# Antibody substitutions against a YicS family protein from Pantoea

Target, YicS family protein: MPAHRKFSMANSAYENLAFALRQQTITDDLRQKCQIPATVTDEQLRTRFLNSTHDNSAVLSAVKALTENNQQRYQTSLHQVNCPE

Starting antibody Fv, heavy-chain then light-chain, each numbered sequentially from its first residue: VH: DVQLQESGPSLVKPSQTLSLTCSVTGDSISNNFSSWIRKFPGNRLEYMGYVDPNGDTEYNPSLKSRISITRDTSKNQYYLDLNSVTTEDTATYYCANNLFKYWGQGTLVTVSA VL: DIVLTQSPATLSVTPGNSVSLSCRASQSIFRFLHWYQQKSHESPRLLIKAGYTLQSGIPSRFSGSGSGTDFTLSINSVETEDFGMYFCQQLATEILTFGGGTKLEIK

Computed backbone of the complex, before any changes:
């Protein structure tokens, strides 16, 4: 499944619990990195990062790194993410 | 706030089916992974299985021939059936959801003749 | 199945001191390990998600570290309410498993 689709999936579209956990992990890390308040839902957060007019390649690279269990690439990609307004 | 509560019998005879209910308030089970976990005497925890947002189930292979997890989204409840119990099934049974963020209080089920 | 080995089995500590609890996996689980606290007659309470994400409402004296096979839960300046059982859980595979627990008790 393409990284863009995996990141944007709603909870009811999760393939299994491991997928749900990975989706939640990057969502939590992005929330912390960009100081996004709890009043923004996880789905709204993911939409903001994917609908940005800015380059979202770092977010998609981070999703791919989590799918591949690659911690170093995940941290590098996460550091490169631009926070949306 | 999300709350889970287990209910069902506290005593079940060997060879019978153990049946428990998890009642959930504060969030819909239709959008969550709904799990059962048990804790044996001696503090050993065992994951039993889940039903997912689509109503599909995954079970611990050690239980797969005896376990059934079902749900009723209109009542916001999900259920555990464990067939053919023995004294080794004596445990405290927990329901948990939202990727184990929320747990019920637990209910002790004793299997005894 | 992935075996999680927690050590020590029992850890005695004087309130105010800091402790570290170990959880070791039989194979790599990347970072997909949860830490729980369970006090007598209570349900497990999720402390740390996915290796190091502190849950809302959990005091900042708790932290998680490690990846791969070796994981640590750290408690800085243990308080009297912290005594009880601590469990790790791996969620890297569909056959979820728990560690045997560490009992944290007053010295």

Every structure and every effect described here comes from computer models; no experiment has yet checked any of them.

## Light-chain CDR-L2 and CDR-L3

The first variant carries two light-chain substitutions, Y52R in CDR-L2 and L91Y in CDR-L3. In the starting design, Y52 only grazes the target's Q71, while L91 packs against the target's L21. Computed binding goes up, and both substitutions enter the baseline. R52 now forms a salt bridge with the target's D29. Y91 packs against A18, L21 and R22, and its backbone hydrogen-bonds to R22. Arginine's positive charge plausibly suits the acidic D29, though the two changes arrive together and neither can be credited alone.

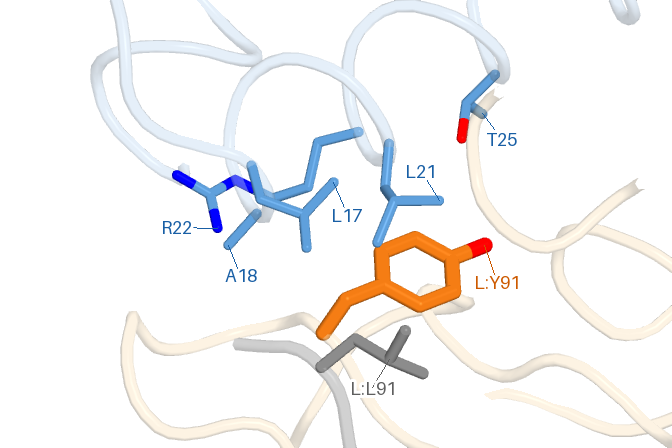
Close-up of light-chain L91Y, with the old side chain gray, the new one orange and the target's L17, A18, L21, R22 and T25 blue. Only one of the repeated predictions is pictured each time, with dashes for its possible hydrogen bonds; the description keeps to bonds found in a majority of the models.

## Heavy-chain F100 and the light-chain loops

The next variant joins heavy-chain F100V in CDR-H3 to light-chain F30H and H34S in CDR-L1 and E94Y in CDR-L3. In the baseline, F100 packs on the target's L17 and L21, and F30 on L66, Q71 and Y74. H34 has slight contact with L21 and Q24, and E94 both hydrogen-bonds to and packs on N16. The calculation strongly disfavors this set, so the baseline stays. The model finds no placement it trusts, leaving no new contacts to read. Swapping two large, greasy phenylalanines for a smaller and a more polar residue may cost too much apolar contact.

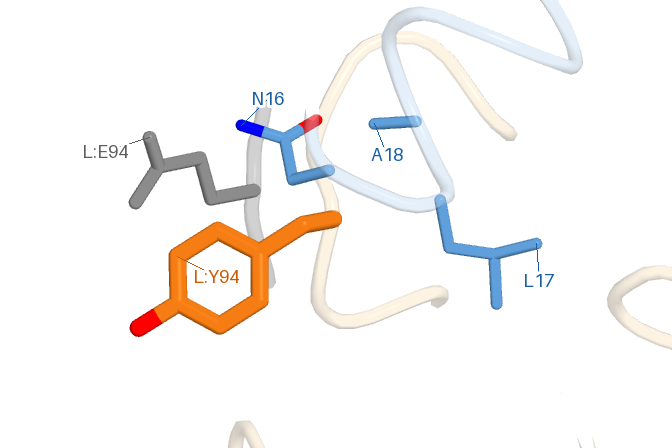
Close-up of light-chain E94Y, with the variant laid onto the earlier design's pose and the target's N16, L17 and A18 drawn.

## CDR-H1 and light-chain position 32

Here heavy-chain N32D and F33Y, both in CDR-H1, come with light-chain F32L in CDR-L1. N32 has no steady target contact; F33 packs on the target's N16, L17 and A20; light-chain F32 packs on R22 and L66. Computed binding goes up again, and all three substitutions are carried forward. D32 hydrogen-bonds to the target's H4. Y33 keeps its predecessor's contacts, adds H4 and E15, and hydrogen-bonds to the backbone of E15. Light-chain L32 still packs on R22 and L66. Tyrosine offers a hydroxyl that phenylalanine lacks, a likely part of the gain.

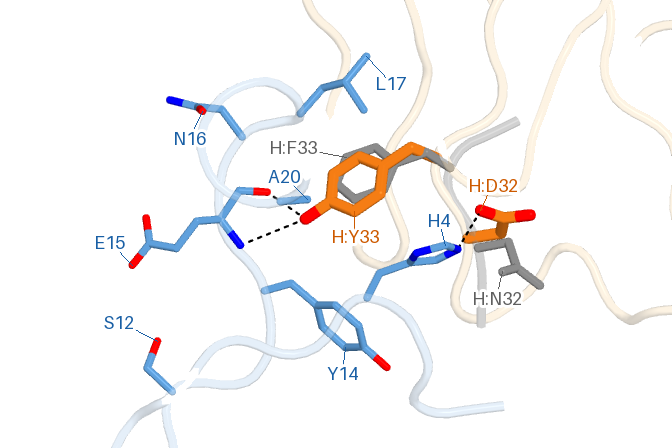
Close-up of heavy-chain F33Y and N32D, with the target's H4, S12, Y14, E15, N16, L17 and A20 drawn.

## Heavy-chain position 99 and its surroundings

Two heavy-chain substitutions follow, D32V in CDR-H1 and L99I in CDR-H3. D32 holds its hydrogen bond to the target's H4, and L99 packs on H4, A20, L21 and Q24. This pair is disfavored by the calculation, and the baseline is unchanged. V32 makes no steady contact. I99 reaches L17, L21 and Q24 but loses H4 and A20, and nearby heavy-chain N31 lets go of M1 and Y14. Valine's side chain cannot hydrogen-bond, which may explain some of the drop.

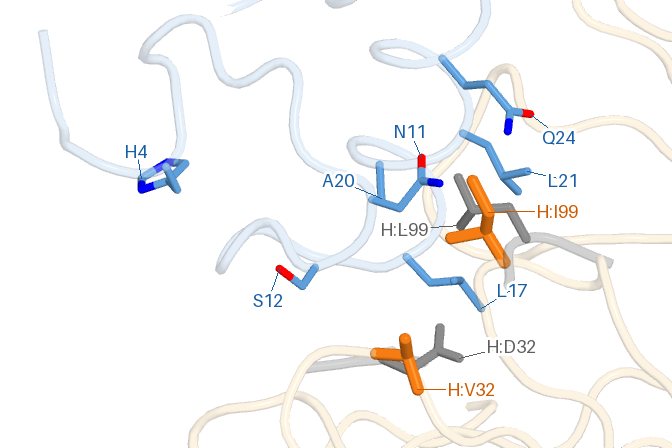
Close-up of heavy-chain L99I and D32V, with the target's H4, N11, S12, L17, A20, L21 and Q24 drawn.

Another variant has heavy-chain P53Y in CDR-H2, N98K and L99M in CDR-H3, and light-chain T93M in CDR-L3. P53 packs on the target's Y14, L99 sits against H4, A20, L21 and Q24, and N98 and T93 lightly touch H4 and A18 respectively. Computed binding goes down, and none of the four is kept. Y53 only brushes E15, and K98 has no steady contact. M99 trades H4 for L17, while M93 stays marginal. Heavy-chain N31 again loses M1 and Y14. With most of the contacts at 99 preserved, the modelled interface does not single out a cause.

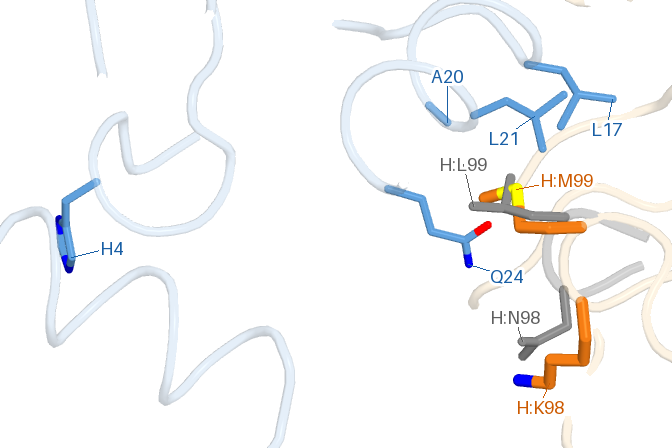
Close-up of heavy-chain L99M and N98K, with the target's H4, L17, A20, L21 and Q24 drawn.

Heavy-chain L99Y is next combined with light-chain T53Q in CDR-L2 and Y91E and E94Q in CDR-L3. L99 has the contacts just described. T53 packs on the target's D28, Y91 packs on L21 and R22 and hydrogen-bonds to T25, and E94 holds N16. The predicted effect is a large loss, so the baseline remains. No trustworthy placement emerges, and the contacts cannot say which change matters. A charged glutamate beside the apolar L21 is one plausible problem.

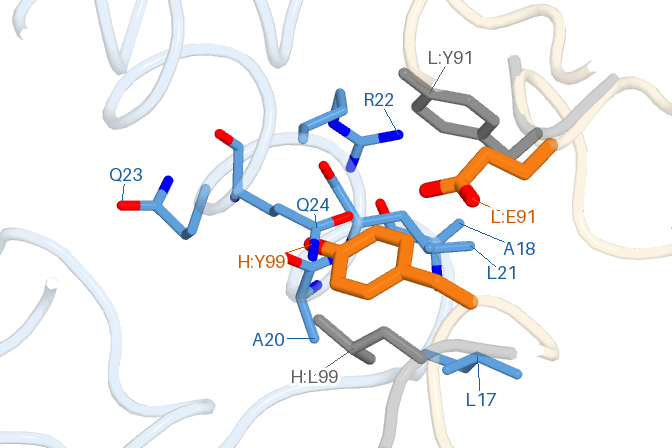
Close-up of heavy-chain L99Y and light-chain Y91E, with the variant laid onto the earlier design's pose and the target's L17, A18, A20, L21, R22, Q23 and Q24 drawn.

A further variant pairs heavy-chain Y33F and L99P with light-chain L32M and L96M. Y33 packs on the target's H4, E15, N16, L17 and A20 and bonds to the E15 backbone; L99 covers H4, A20, L21 and Q24. Light-chain L32 packs on R22 and L66, and L96 only skims L17 and L21. Computed binding falls sharply, and the baseline holds. F33 keeps N16, L17 and A20 but not the hydrogen bond. P99 retains only L21 and picks up L17, and M32 keeps only R22. M96 does gain packing on L17, A18 and L21, evidently without making up the difference. The missing tyrosine hydroxyl probably contributes.

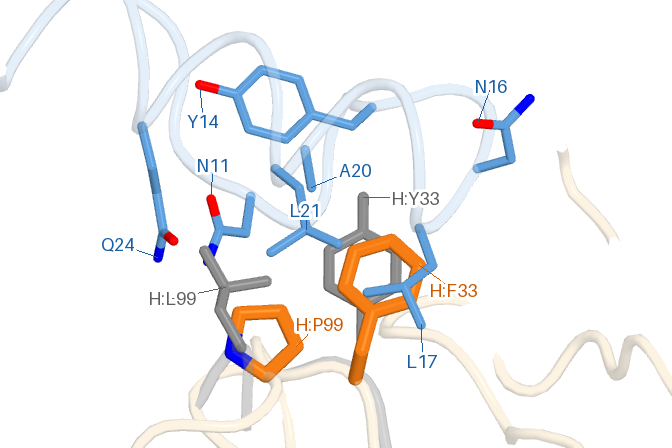
Close-up of heavy-chain Y33F and L99P, with the target's N11, Y14, N16, L17, A20, L21 and Q24 drawn.

## Both tyrosines, heavy-chain 33 and light-chain 91

This variant replaces heavy-chain Y33 with isoleucine (Y33I) and adds N54V in CDR-H2, alongside light-chain Y91N and E94N. Y33 spans H4 to A20 on the target with its bond to the E15 backbone, and N54 makes only slight contact with Y14. Y91 engages L21, R22 and T25, and E94 engages N16. The calculation disfavors the combination heavily, and the baseline stands. Its pose cannot be trusted, so no replacement contacts are available. Losing two broad aromatic side chains at once is a reasonable suspect.

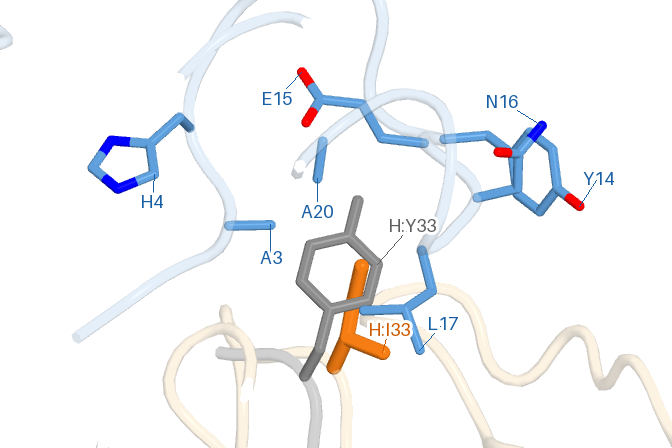
Close-up of heavy-chain Y33I, with the target's A3, H4, Y14, E15, N16, L17 and A20 drawn.

## Charge at heavy-chain 99 and light-chain 31

Heavy-chain N54M and L99R are now tried with light-chain F30T and R31Y in CDR-L1. N54 is marginal at the target's Y14, and L99 packs on H4, A20, L21 and Q24. F30 covers L66, Q71 and Y74, while R31 forms a salt bridge with D29. The predicted loss is large, and nothing is carried forward. Once more the model gives no dependable pose. R31Y removes a positive charge that was paired with an acid, a likely cost, but three other changes accompany it.

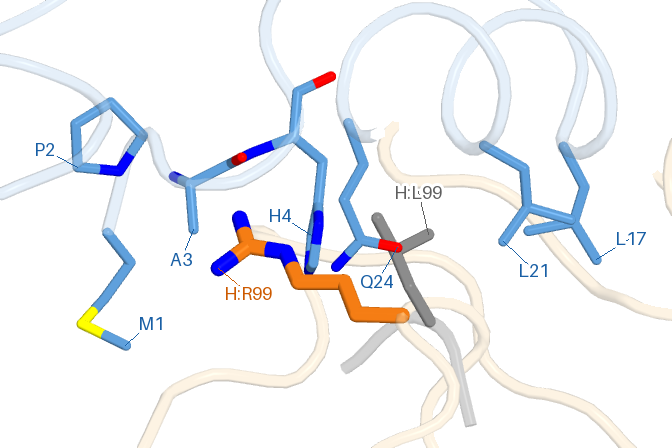
Close-up of heavy-chain L99R, with the variant laid onto the earlier design's pose and the target's M1, P2, A3, H4, L17, L21 and Q24 drawn.

## Heavy-chain 33 and 99 together

Only two heavy-chain residues change in the following variant, Y33L and L99Q. Y33 has its wide packing and its hydrogen bond to the E15 backbone; L99 has its place against the target's H4, A20, L21 and Q24. Computed binding drops a long way, leaving the baseline as it was. L33 packs only on Y14 and L17, and Q99 only on A20 and L21. Heavy-chain Y50 picks up a hydrogen bond to the E15 backbone, which does not rescue the variant. Leucine cannot replace tyrosine's hydrogen bond, and glutamine is more polar than the leucine it displaces; either could matter.

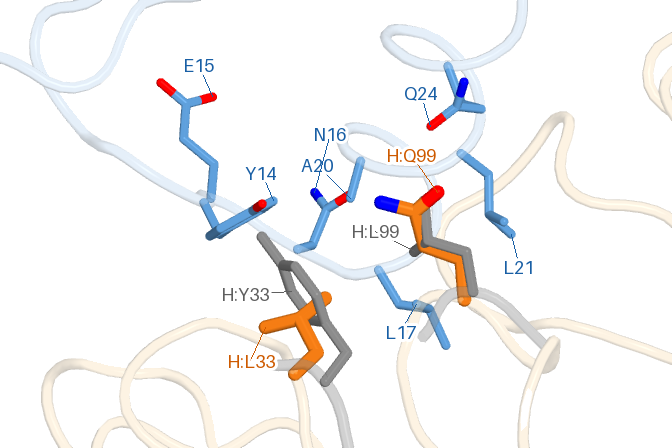
Close-up of heavy-chain Y33L and L99Q, with the target's Y14, E15, N16, L17, A20, L21 and Q24 drawn.

Heavy-chain L99K then appears with light-chain S28G in CDR-L1. L99 makes its usual contacts, and S28 barely meets the target's N69. The pair is disfavored by the calculation, so L99 and S28 remain in the baseline. K99 still packs on A20, L21 and Q24 but loses H4, and the backbone of G28 gains a hydrogen bond to N69. Elsewhere, Y33 loses H4 and light-chain T53 loses D28. A charged lysine is probably less at ease than leucine beside A20 and L21.

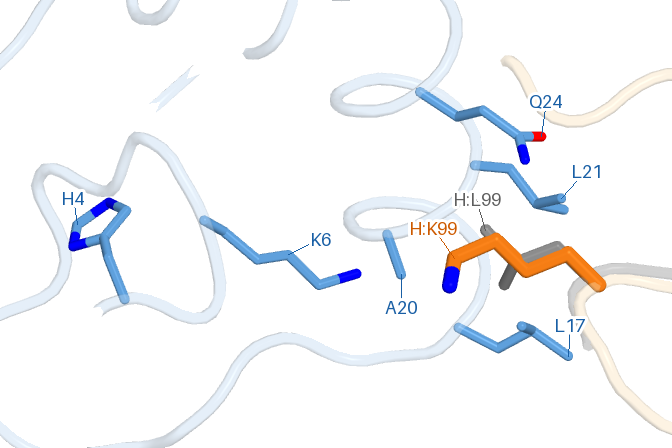
Close-up of heavy-chain L99K, with the target's H4, K6, L17, A20, L21 and Q24 drawn.

## Light-chain positions 30, 32, 52 and 91

Four light-chain substitutions come together here: F30V, L32F, R52K and Y91L. F30 packs on the target's L66, Q71 and Y74, and L32 on R22 and L66. R52 pairs with D29, and Y91 packs on L21 and R22 while bonding to T25. Computed binding goes down, and the baseline is retained. V30 touches N69 and Q71 only, K52 barely reaches D29, and L91 keeps L21 alone. F32 actually spreads further, over L21, R22, T25 and L66. The smaller valine and the loss of tyrosine's hydroxyl may together outweigh that gain.

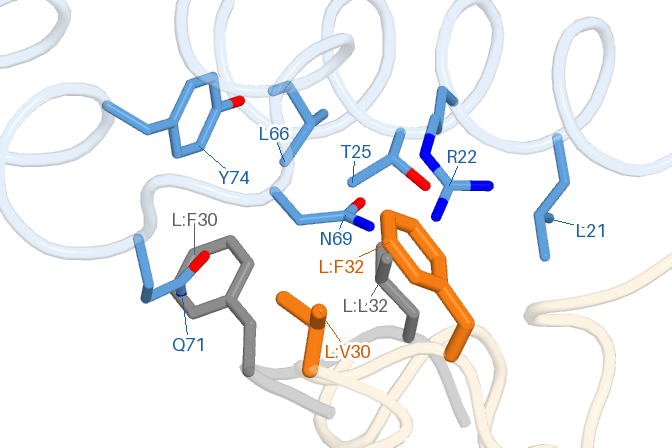
Close-up of light-chain L32F and F30V, with the target's L21, R22, T25, L66, N69, Q71 and Y74 drawn.

The next combination is heavy-chain Y33F with light-chain R52K, Y91L and E94S. The old residues hold the E15 backbone, D29, T25 and N16 respectively, and the two tyrosines also pack widely. The calculation moves strongly against the variant, and the baseline stays put. F33 keeps N16, L17 and A20, L91 packs on L17 and L21, and S94 has no steady contact. K52 preserves the salt bridge to D29, so the contacts point away from that position. The loss of polar bonds at the other three is a plausible reason.

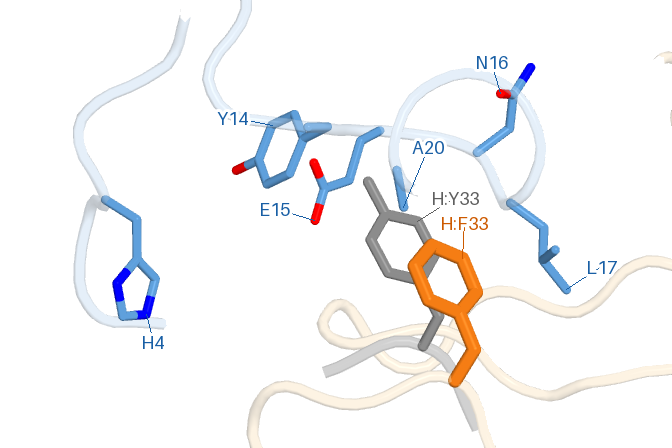
Close-up of heavy-chain Y33F, with the target's H4, Y14, E15, N16, L17 and A20 drawn.

## CDR-L3 positions 92 and 96

Heavy-chain D52S in CDR-H2 now joins light-chain Q55A in CDR-L2 and A92Y and L96F in CDR-L3. D52 and Q55 have no steady target contact; A92 grazes R22, and L96 lightly touches L17 and L21. Computed binding goes up, and all four substitutions enter the baseline. S52 and A55 remain without steady contact. Y92 packs on N69 and its backbone hydrogen-bonds to R22, while F96 packs on L17, A18 and L21. The added aromatic surface in CDR-L3 is the likelier source of the gain, though the four are not separated.

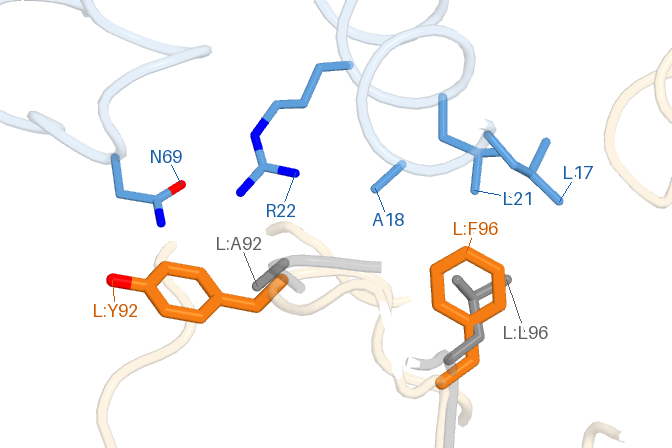
Close-up of light-chain L96F and A92Y, with the target's L17, A18, L21, R22 and N69 drawn.

Light-chain R52Y and Y92A are then tested as a pair. R52 forms its salt bridge with the target's D29, and Y92 has the contacts just gained. The result is a predicted loss, and the baseline keeps both R52 and Y92. Y52 scarcely meets D29. A92 retains the backbone hydrogen bond to R22 but not the packing on N69, and neighboring E94 loses N16. Neutral tyrosine cannot form a salt bridge, which probably accounts for part of the fall.

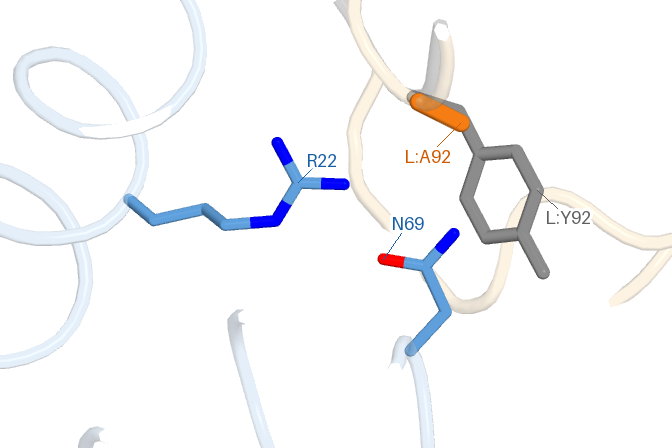
Close-up of light-chain Y92A, with the target's R22 and N69 drawn.

A light-chain set follows: F30Q, L32N, Y92R and E94I. F30 now packs on the target's L66, Q71, Y74 and Q75, L32 on R22 and L66, and Y92 on N69; E94 holds N16. Computed binding falls by a large margin, with no change to the baseline. The whole pose shifts. Q30 barely touches D29, N32 hydrogen-bonds to D28, R92 forms a salt bridge with D29, and I94 packs on L66 and T67. R52 meanwhile loses D29. Polar residues at 30 and 32 are probably poor substitutes for apolar ones beside L66.

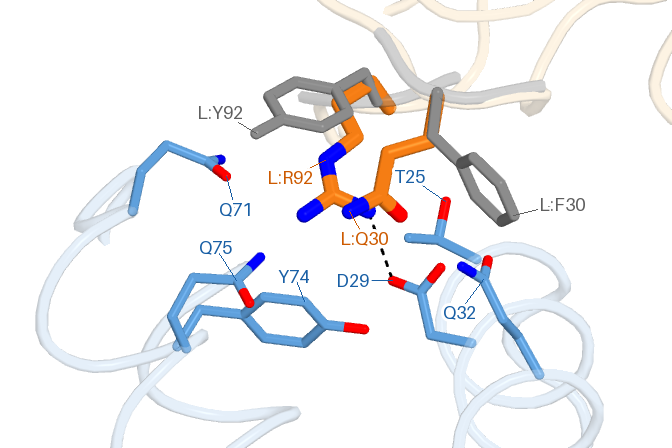
Close-up of light-chain F30Q and Y92R, with the old binder laid onto the new pose and the target's T25, D29, Q32, Q71, Y74 and Q75 drawn.

## Heavy-chain 99 and light-chain 91 revisited

Heavy-chain L99F is paired with light-chain Y91H. L99 packs on the target's A20, L21 and Q24; Y91 packs on L21, bonds to T25 and makes a backbone hydrogen bond to R22. The calculation disfavors the pair, and the baseline stands. F99 keeps its predecessor's contacts and adds L17, but H91 retains only L21. E94 turns to the backbones of L17 and A18, and R52 loses D29. The lost hydrogen bonds at 91 may outweigh the extra packing at 99.

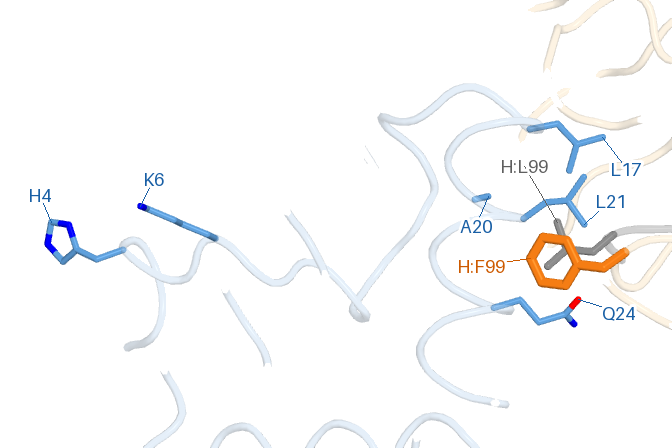
Close-up of heavy-chain L99F, with the target's H4, K6, L17, A20, L21 and Q24 drawn.

Heavy-chain D32K and N98A are combined with light-chain Y91K. D32 no longer has a steady target contact in this baseline, N98 only brushes M1, and Y91 has the contacts above. Computed binding drops steeply, and the baseline is kept. The model offers no reliable pose, so the contacts do not explain the result. Placing lysine near the target's R22 may bring like charges together.

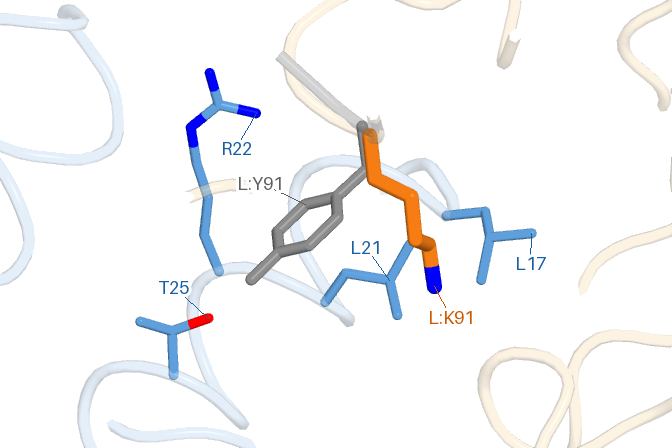
Close-up of light-chain Y91K, with the variant laid onto the earlier design's pose and the target's L17, L21, R22 and T25 drawn.

The overall best is therefore the baseline set by D52S, Q55A, A92Y and L96F, on top of the two earlier favorable sets. Its predicted binding is far better than the starting design's.

Best design, heavy-chain then light-chain: VH: DVQLQESGPSLVKPSQTLSLTCSVTGDSISNDYSSWIRKFPGNRLEYMGYVSPNGDTEYNPSLKSRISITRDTSKNQYYLDLNSVTTEDTATYYCANNLFKYWGQGTLVTVSA VL: DIVLTQSPATLSVTPGNSVSLSCRASQSIFRLLHWYQQKSHESPRLLIKAGRTLASGIPSRFSGSGSGTDFTLSINSVETEDFGMYFCQQYYTEIFTFGGGTKLEIK

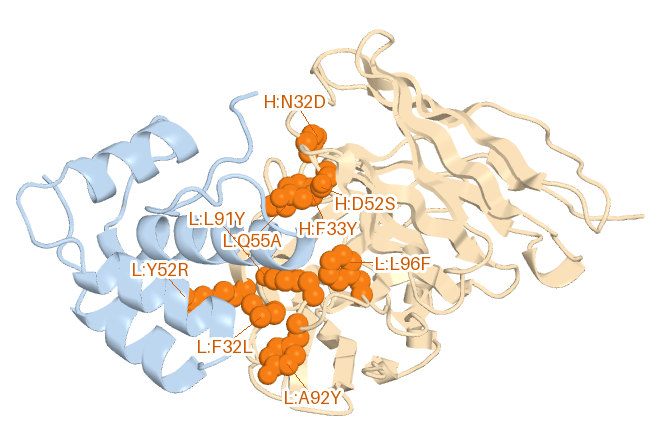
The whole final complex, with the target pale blue, the binder pale orange and the side chains that differ from the start shown as orange spheres.

## What this target wants from a binder

Every variant here changes several residues at once, so these lessons are what the predictions favor, not proven rules for single positions.

On the heavy-chain, the predictions favor tyrosine at 33, which combines packing on N16, L17 and A20 with a hydrogen bond to the E15 backbone. Phenylalanine, leucine and isoleucine there all appear in disfavored variants. Position 99 favors leucine against A20, L21 and Q24: eight replacements, whether apolar, polar or charged, all coincide with losses. F100 adds apolar packing on L17 and L21.

On the light-chain, an apolar aromatic at 30 suits the patch around L66, Q71 and Y74. Leucine at 32 is also favored, though phenylalanine makes ample contact there. Positive charges at 31 and 52 answer D29; lysine at 52 can sometimes do the same. Tyrosine at 91 joins packing on L21 to a hydrogen bond with T25, and glutamate at 94 holds N16. Aromatics at 92 and 96 extend the contact to N69 and to L17, A18 and L21.

The predictions advise against charge at light-chain 91, loss of the positive charges facing D29, and polar replacements for the apolar residues near L66. More contact at one position is no guarantee either: several variants gain packing locally and still fall overall.